Substitutions in a nanobody against a DUF2789 protein

A phenylalanine sits in a short helix near the N-terminus of the target, a DUF2789 domain-containing protein. Around it lie a loop-like tail and helices bearing both hydrophobic and acidic side chains. The binder is a nanobody. All structures and changes in binding described here are computed, and none has been checked by measurement.

Target sequence: MEQPVHPFSELFAQLGLPSDEASIRRFIAEHSPLPGDVRLEEAPFWTPAQAQLLREERIDDADWIVTIDQLNIALHTEAEDTGVSAG

Starting nanobody: QVQLQESGGGLVQAGGSLRLSCAASGSTSSIAWIGWYRQAPGKEREQVAGIVNGRRTHYADSVKGRFTISRDNDTVYLQMNSLKPEDTAVYYCAAITVDIKVLFESYRYWGQGTQVTVSS

Computed backbone of the complex, before any changes:
């Protein structure tokens, strides 16, 4: 069994955001839930560079596809339902 | 845990077609991505095609228009048309599992591989 190359900490670091677990959980709790009709890359809190990374970079890499999709799901889910609110 | 069983590989002449199958079993509801990689002799393993969350498909540029990935329940198919000698490789089914509530852990599972040989 093999873990993907690109965990959440790597994604957040590439976005230029604090990438420790507590910071990631706080980010998701603060911005969740996005309205269902708002695509991940369209959320208003991204810089243009962040939005670009989420939209196009790594689109053909399954490890990044899964990690970005996990973030999308977490941000569209009530904080108590994502496991990031399990405090 | 997910187990993957590939089938459908073989020898085919250039221009021909093959359909690979991958039967997934176990905790299949946790699959966030399932698809195919391939590895030719002397090359790195590369992604070929995949299905994200059972809905959105994606393909490597080298196979777009020739390969089609599809899913029927827990079986994933790769239809390979207009095959070229460059498509010769071992094809691996792979799945990436996640739990929506466990944001920092995901796992990739591999099948055993099936040989595809395209003769010129």
């Amino acid at each position: 069994m093999e873990q993907p190359v690109h965990p959440f900490s790597e994604l957040f670091a590439q976005l230029g955001l604090p990438s420790d677990e507590a910071s990631i959980r706080r980010f998701i709790a603060e911005h969740s839930p996005l309205p269902g009709d708002v695509r991940l890359e369209e959320a208003p809190f991204w810089t243009p560079a962040q939005a670009q990374l989420l939209r196009e970079e790594r689109i053909d890499d399954a490890d990044w596809i899964v990690t970005i999709d996990q973030l999308n799901i977490a941000l569209h889910t009530e904080a108590e339902d994502t496991g990031v609110s399990a405090g | 845990q997910v187990q993957l069983q590939e089938s459908g590989g073989g020898l085919v002449q250039a221009g021909g077609s093959l359909r690979l199958s991958c039967a997934a079993s176990g905790s299949t509801s946790s699959i966030a991505w399932i698809g195919w990689y391939r590895q030719a002799p002397g090359k790195e393993r590369e992604q070929v095609a995949g299905i994200v969350n059972g809905r959105r498909t994606h393909y490597a540029d080298s196979v777009k228009g020739r390969f089609t990935i599809s899913r029927d329940n827990d079986t994933v198919y790769l239809q390979m048309n207009s095959l070229k000698p460059e498509d010769t490789a071992v094809y691996y089914c792979a799945a990436i599992t996640v739990d929506i509530k466990v944001l920092f852990e995901s796992y990739r599972y591999w099948g055993q591989g099936t040989q595809v040989t395209v003769s010129s």

Numbering is sequential along each chain, with no antibody scheme applied. Substitutions are always in the binder, and target residues are marked as such. Each variant is built on the reference, the best design so far, which at first is the starting nanobody.

Is the W33L variant predicted to strengthen or weaken binding to the target?

Result: Predicted to weaken it. W33 in CDR1 rests against target A62 and V66, and with leucine the complex cannot be modelled reliably. The smaller side chain probably covers too little of this hydrophobic patch. W33 stays.

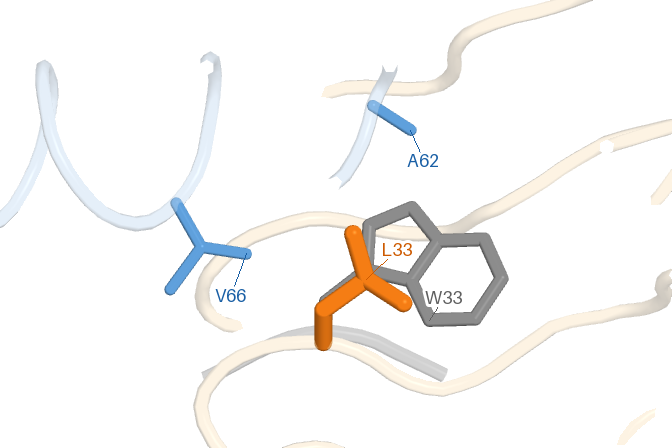
W33L beside target A62 and V66, with the old side chain gray, the new one orange and target residues blue, as in all close-ups. In every panel, a dashed line is a polar contact in that particular model; the text counts only contacts that most of the models share.

Would the L103I variant bind better or worse than the reference?

Result: Neither; predicted binding is about the same. Leucine and isoleucine are equal in size, and either one touches target F8 from this CDR3 position. The reference is unchanged.

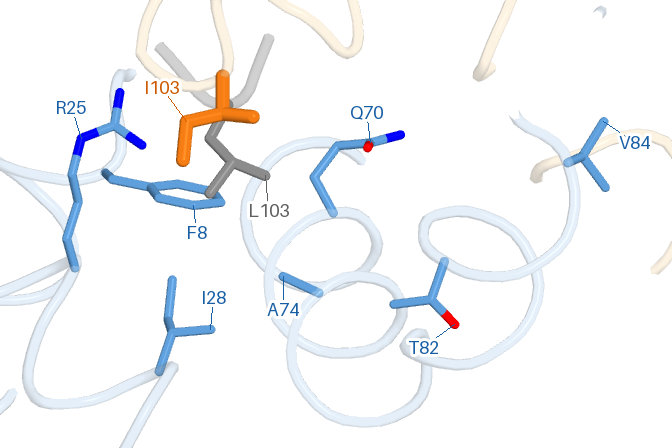
L103I with target F8, R25, I28, Q70 and A74 among the residues shown.

Would H58R+R108L disrupt binding?

Result: Yes, predicted binding suffers. In the reference, H58 in CDR2 lies against target I65, while R108 in CDR3 forms salt bridges with target E2 and D63 and a backbone hydrogen bond with that E2. The variant has no dependable pose. Losing the positive charge beside two acids is a plausible cause, though H58R may contribute. Both are dropped.

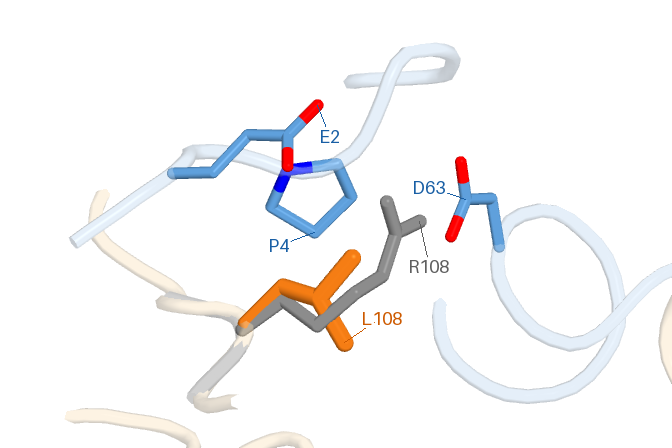
R108L laid onto the earlier design's pose, with target E2, P4 and D63.

Were the binder to carry E105D+R108P, how would it fare?

Result: Likely worse than the reference, and the model cannot place it with confidence. E105 in CDR3 only grazes target Q70, so suspicion falls on proline, which has neither arginine's charge nor a backbone NH to donate. The two effects are not separated, and neither substitution is kept.

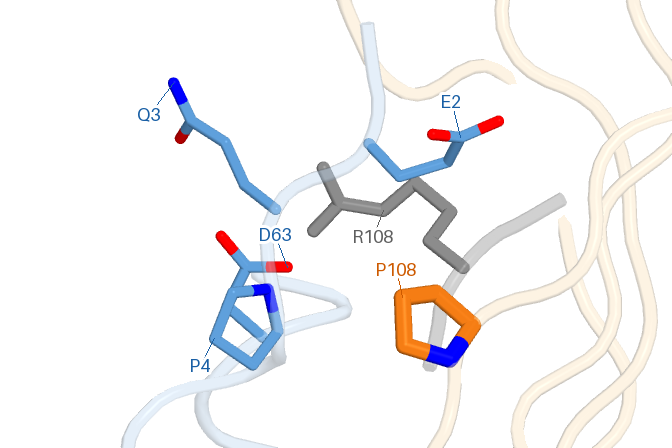
R108P with target E2, Q3, P4 and D63.

Is H58W+S106G predicted to strengthen or weaken binding?

Result: Neither; predicted binding stays about the same. Tryptophan meets target I65 as histidine did. In CDR3, position 106 trades contact with target P4 for a backbone hydrogen bond to target V5, which needs no side chain. The pose shifts, but the reference stands.

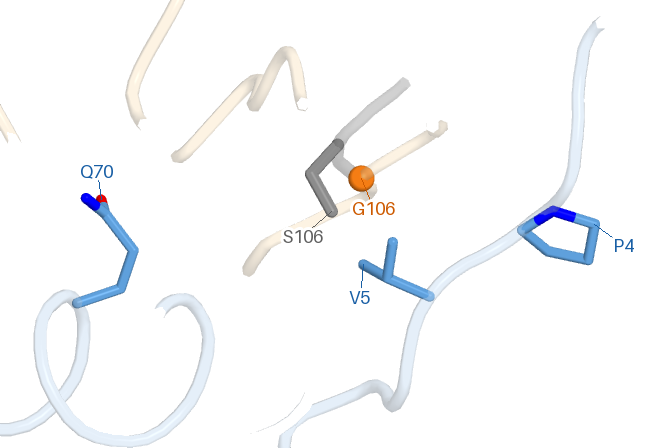
S106G with target P4, V5 and Q70.

Would H58Y+Y107G bind better or worse?

Result: Worse than the reference, by prediction, with no trustworthy pose. Y107 in CDR3 normally leans on target M1 and Q3, and glycine removes that surface while loosening the loop. Since the previous variant tolerates a large ring at 58, Y107G is the likelier cause, although it is not tested alone. Both are discarded.

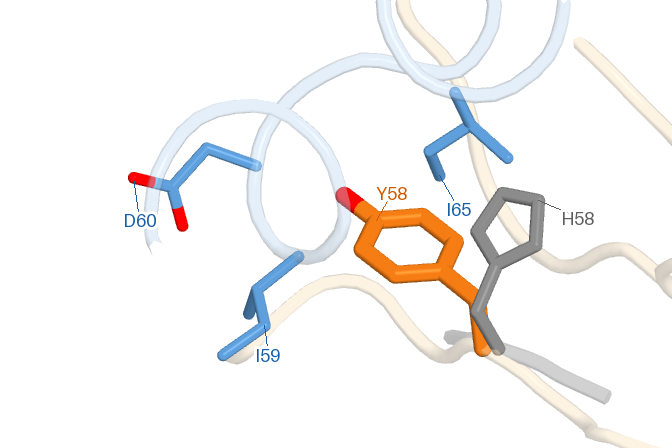
H58Y with target I59, D60 and I65.

Would F104M+S106Y disrupt binding?

Result: No, modelled binding looks undisturbed. F104 in CDR3 touches target F8, E21, I24 and R25, and the flexible, hydrophobic methionine keeps all but R25. Y106 leaves target P4 for V5 and P7, and its backbone bonds to target V5. With no net gain, the reference remains.

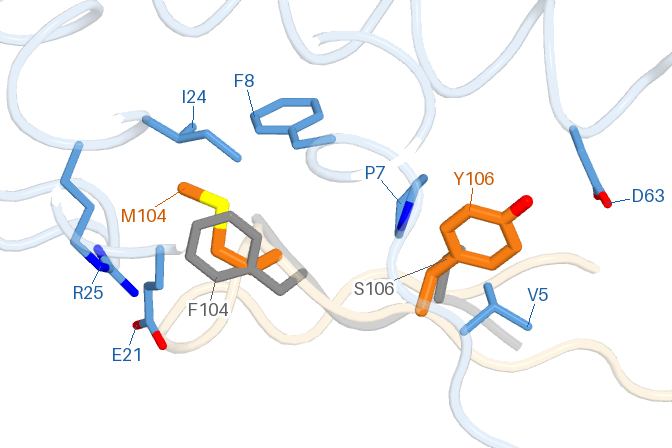
F104M+S106Y with target V5, P7, F8, E21, I24, R25 and D63.

How would a binder carrying E105A fare?

Result: Likely on par with the reference. Glutamate's faint contact with target Q70 disappears, and alanine makes no lasting contact of its own. In this pose the side chain seems to contribute little. E105 is retained.

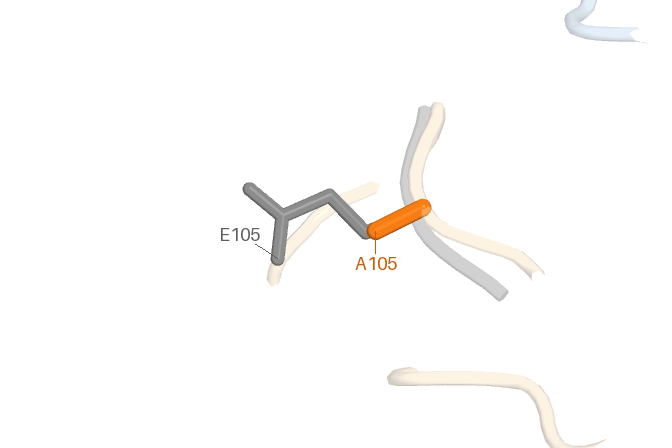
E105A, with no target residue close enough to be drawn.

Is K101H predicted to strengthen or weaken binding?

Result: Neither; the prediction hardly moves. Lysine in CDR3 merely brushes target D81, T82 and G83, and histidine brushes target G83 and V84. The position appears peripheral, and the reference stays.

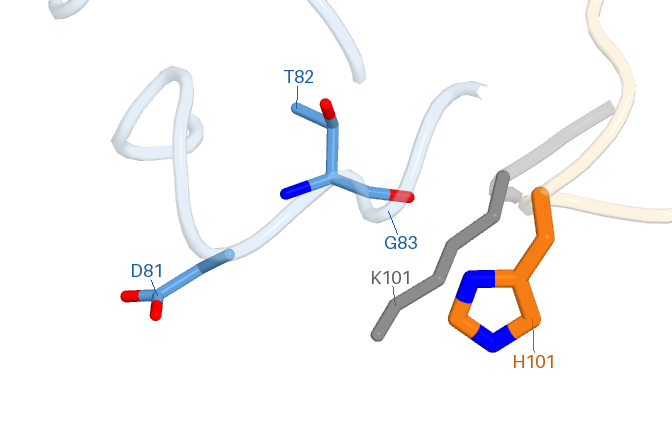
K101H with target D81, T82 and G83.

Would Y107I bind better or worse?

Result: Neither; it is computed to bind about as well. Isoleucine touches target E2 in place of M1 and Q3, and binder Y109 loses target M1. A ring is apparently not required here, but the substitution is not adopted.

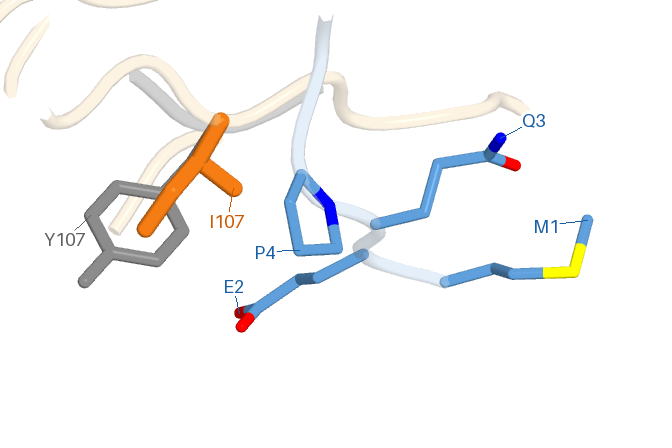
Y107I with target M1, E2, Q3 and P4.

Would F104W disrupt binding?

Result: No, it is predicted to enhance binding. Tryptophan keeps target F8 but leaves E21, I24 and R25 for target I28, Q70 and A74. The pose shifts, and binder L103 takes over target E21 and I24. The larger ring appears to bridge the target's helices while its neighbour covers the vacated surface. This variant becomes the reference.

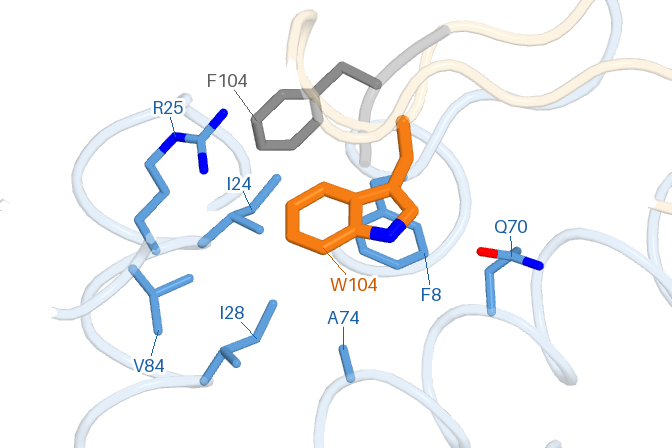
F104W with target F8, I24, R25, I28, Q70, A74 and V84.

Were the binder to carry N53S+L103F, how would it fare?

Result: Likely better than the reference. Serine in CDR2 preserves asparagine's hydrogen bond to target D69, and phenylalanine meets target E21 and I24 as leucine did. The ring may cover them more fully, but the partners are unchanged and neither substitution can take sole credit. Both are carried forward.

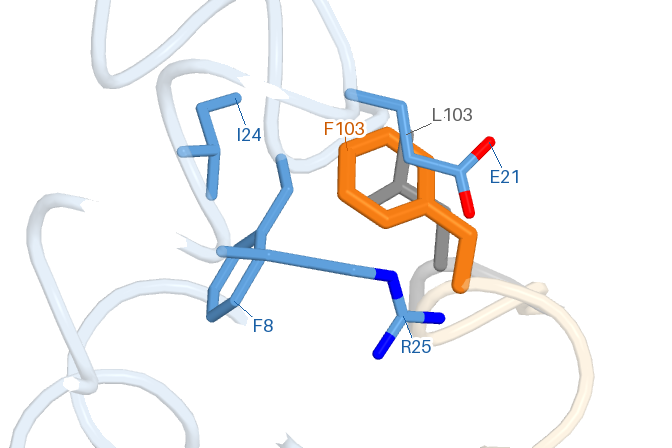
L103F with target F8, E21, I24 and R25.

Is Y107I, on this reference, predicted to strengthen or weaken binding?

Result: Predicted to strengthen it greatly. Tyrosine here touches target E2, Q3 and P4, whereas isoleucine sits against the nonpolar target M1 and P4. Elsewhere, binder H58 gains a hydrogen bond to the backbone of target I59, the backbone of binder I100 bonds to target R25, and binder F103 reaches target H6. The compact side chain may let the whole nanobody seat better. The same substitution is neutral on the starting design, so its value depends on the intervening changes. It joins the reference.

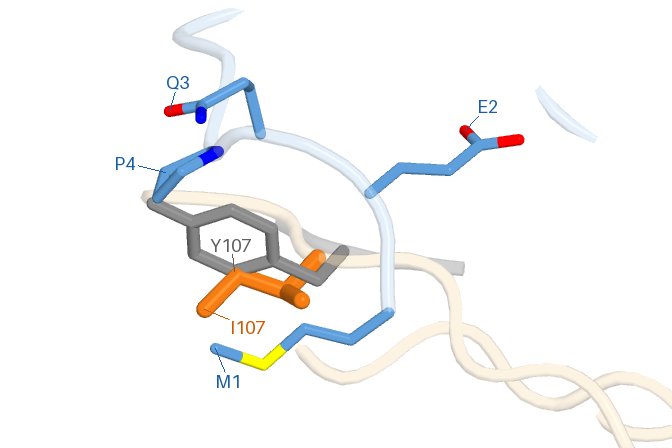
Y107I on the updated reference, with target M1, E2, Q3 and P4.

Would E105W+Y109L bind better or worse?

Result: Far worse, according to the prediction. E105 now lies against target P4 and H6, and tryptophan keeps only P4. Position 109 in CDR3 moves from target M1 to E2, and the hydrogen bonds from binder H58 and I100 vanish. Either substitution could be unsettling the fit along the tail, and neither is kept.

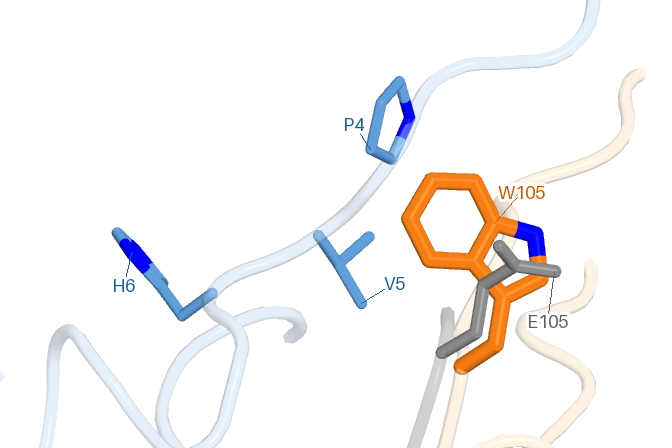
E105W with target P4, V5 and H6.

Would W104Y disrupt binding?

Result: Yes, predicted binding falls sharply. In the current reference, tryptophan touches target F8, R25, I28 and Q70, while tyrosine holds only F8 and Q70. The hydrogen bonds from binder H58 and I100 are lost too. A smaller ring with a polar hydroxyl seems unable to span this hollow. W104 stays.

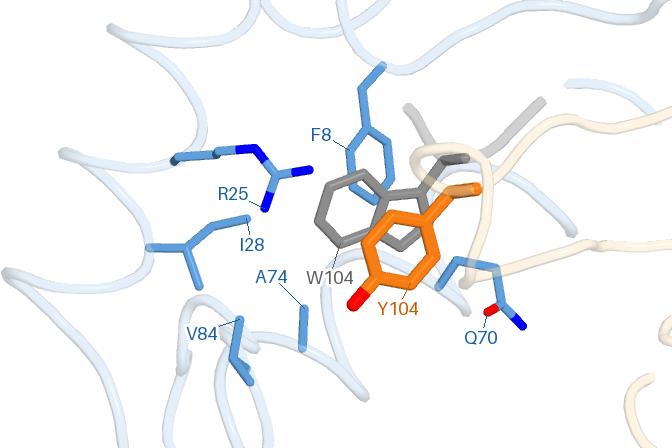
W104Y with target F8, R25, I28, Q70, A74 and V84.

How would a binder carrying E105D fare?

Result: Likely far worse than the reference. Aspartate keeps the charge but is one methylene shorter, and it loses target P4 and H6. Binder H58 also loses its hydrogen bond. Reach seems to matter now that this position engages the tail, unlike in the earlier pose that tolerates alanine. E105 stays.

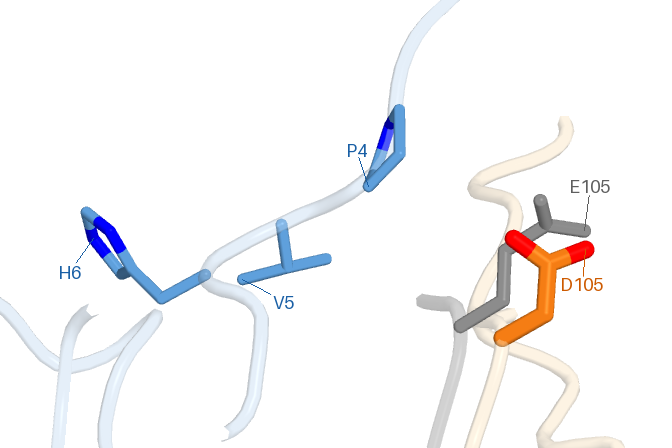
E105D with target P4, V5 and H6.

Is S106L+I107Y predicted to strengthen or weaken binding?

Result: Predicted to weaken it greatly. L106 keeps the backbone bond to target V5 and touches target V5 and V66 instead of P7. The restored tyrosine gives up target M1 and P4 and scarcely reaches E2. Undoing Y107I could explain the loss by itself, so leucine's effect is uncertain. Both are dropped.

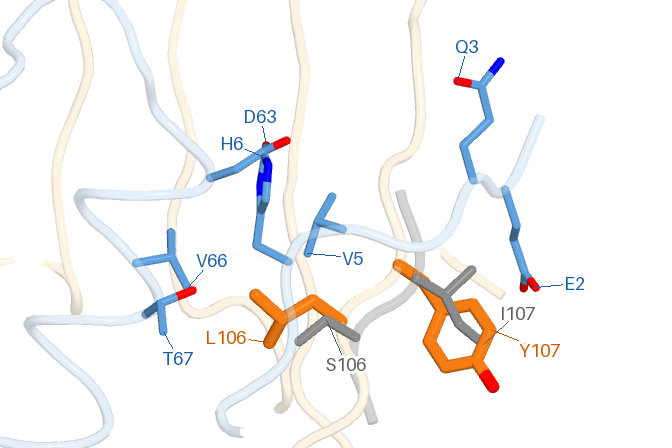
S106L+I107Y with target E2, Q3, V5, H6, D63, V66 and T67.

The best design overall carries N53S+L103F+F104W+Y107I. It is predicted to bind far better than the starting nanobody, and its interface is modelled with confidence.

Final sequence: QVQLQESGGGLVQAGGSLRLSCAASGSTSSIAWIGWYRQAPGKEREQVAGIVSGRRTHYADSVKGRFTISRDNDTVYLQMNSLKPEDTAVYYCAAITVDIKVFWESIRYWGQGTQVTVSS

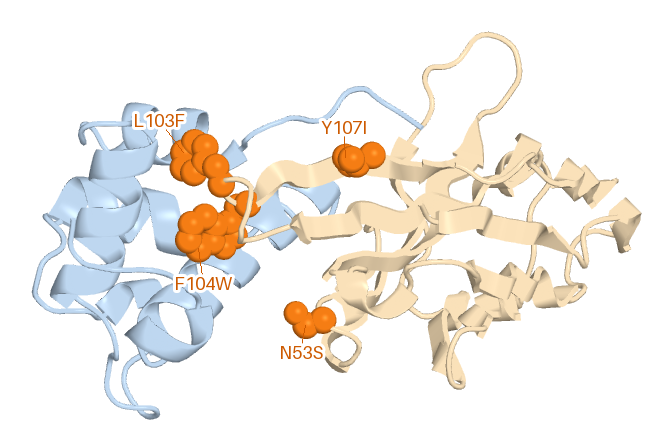
The final complex, with the target pale blue, the binder pale orange and side chains that differ from the start as orange spheres.

The predictions favor a binder whose CDR3 fills the hollow around target F8 while following the N-terminal tail. That means tryptophan at 104, reaching target I28 and Q70, and a hydrophobic neighbour at 103, here phenylalanine, over target E21 and I24. Along the tail they favor glutamate at 105 against target P4 and H6, a backbone hydrogen bond from 106 to target V5, and a compact isoleucine at 107 against target M1 and P4. Arginine at 108 complements target E2 and D63, though it is only ever replaced alongside another residue.

On the acidic helix, the favored design has tryptophan at 33 over target A62 and V66, with S53 and R56 supplying a hydrogen bond and a salt bridge to target D69. The predictions argue against leucine at 33 and, once the CDR3 is seated, against tyrosine at 104 or 107 and aspartate at 105. More tentatively, they also disfavor glycine at 107 and the loss of arginine at 108.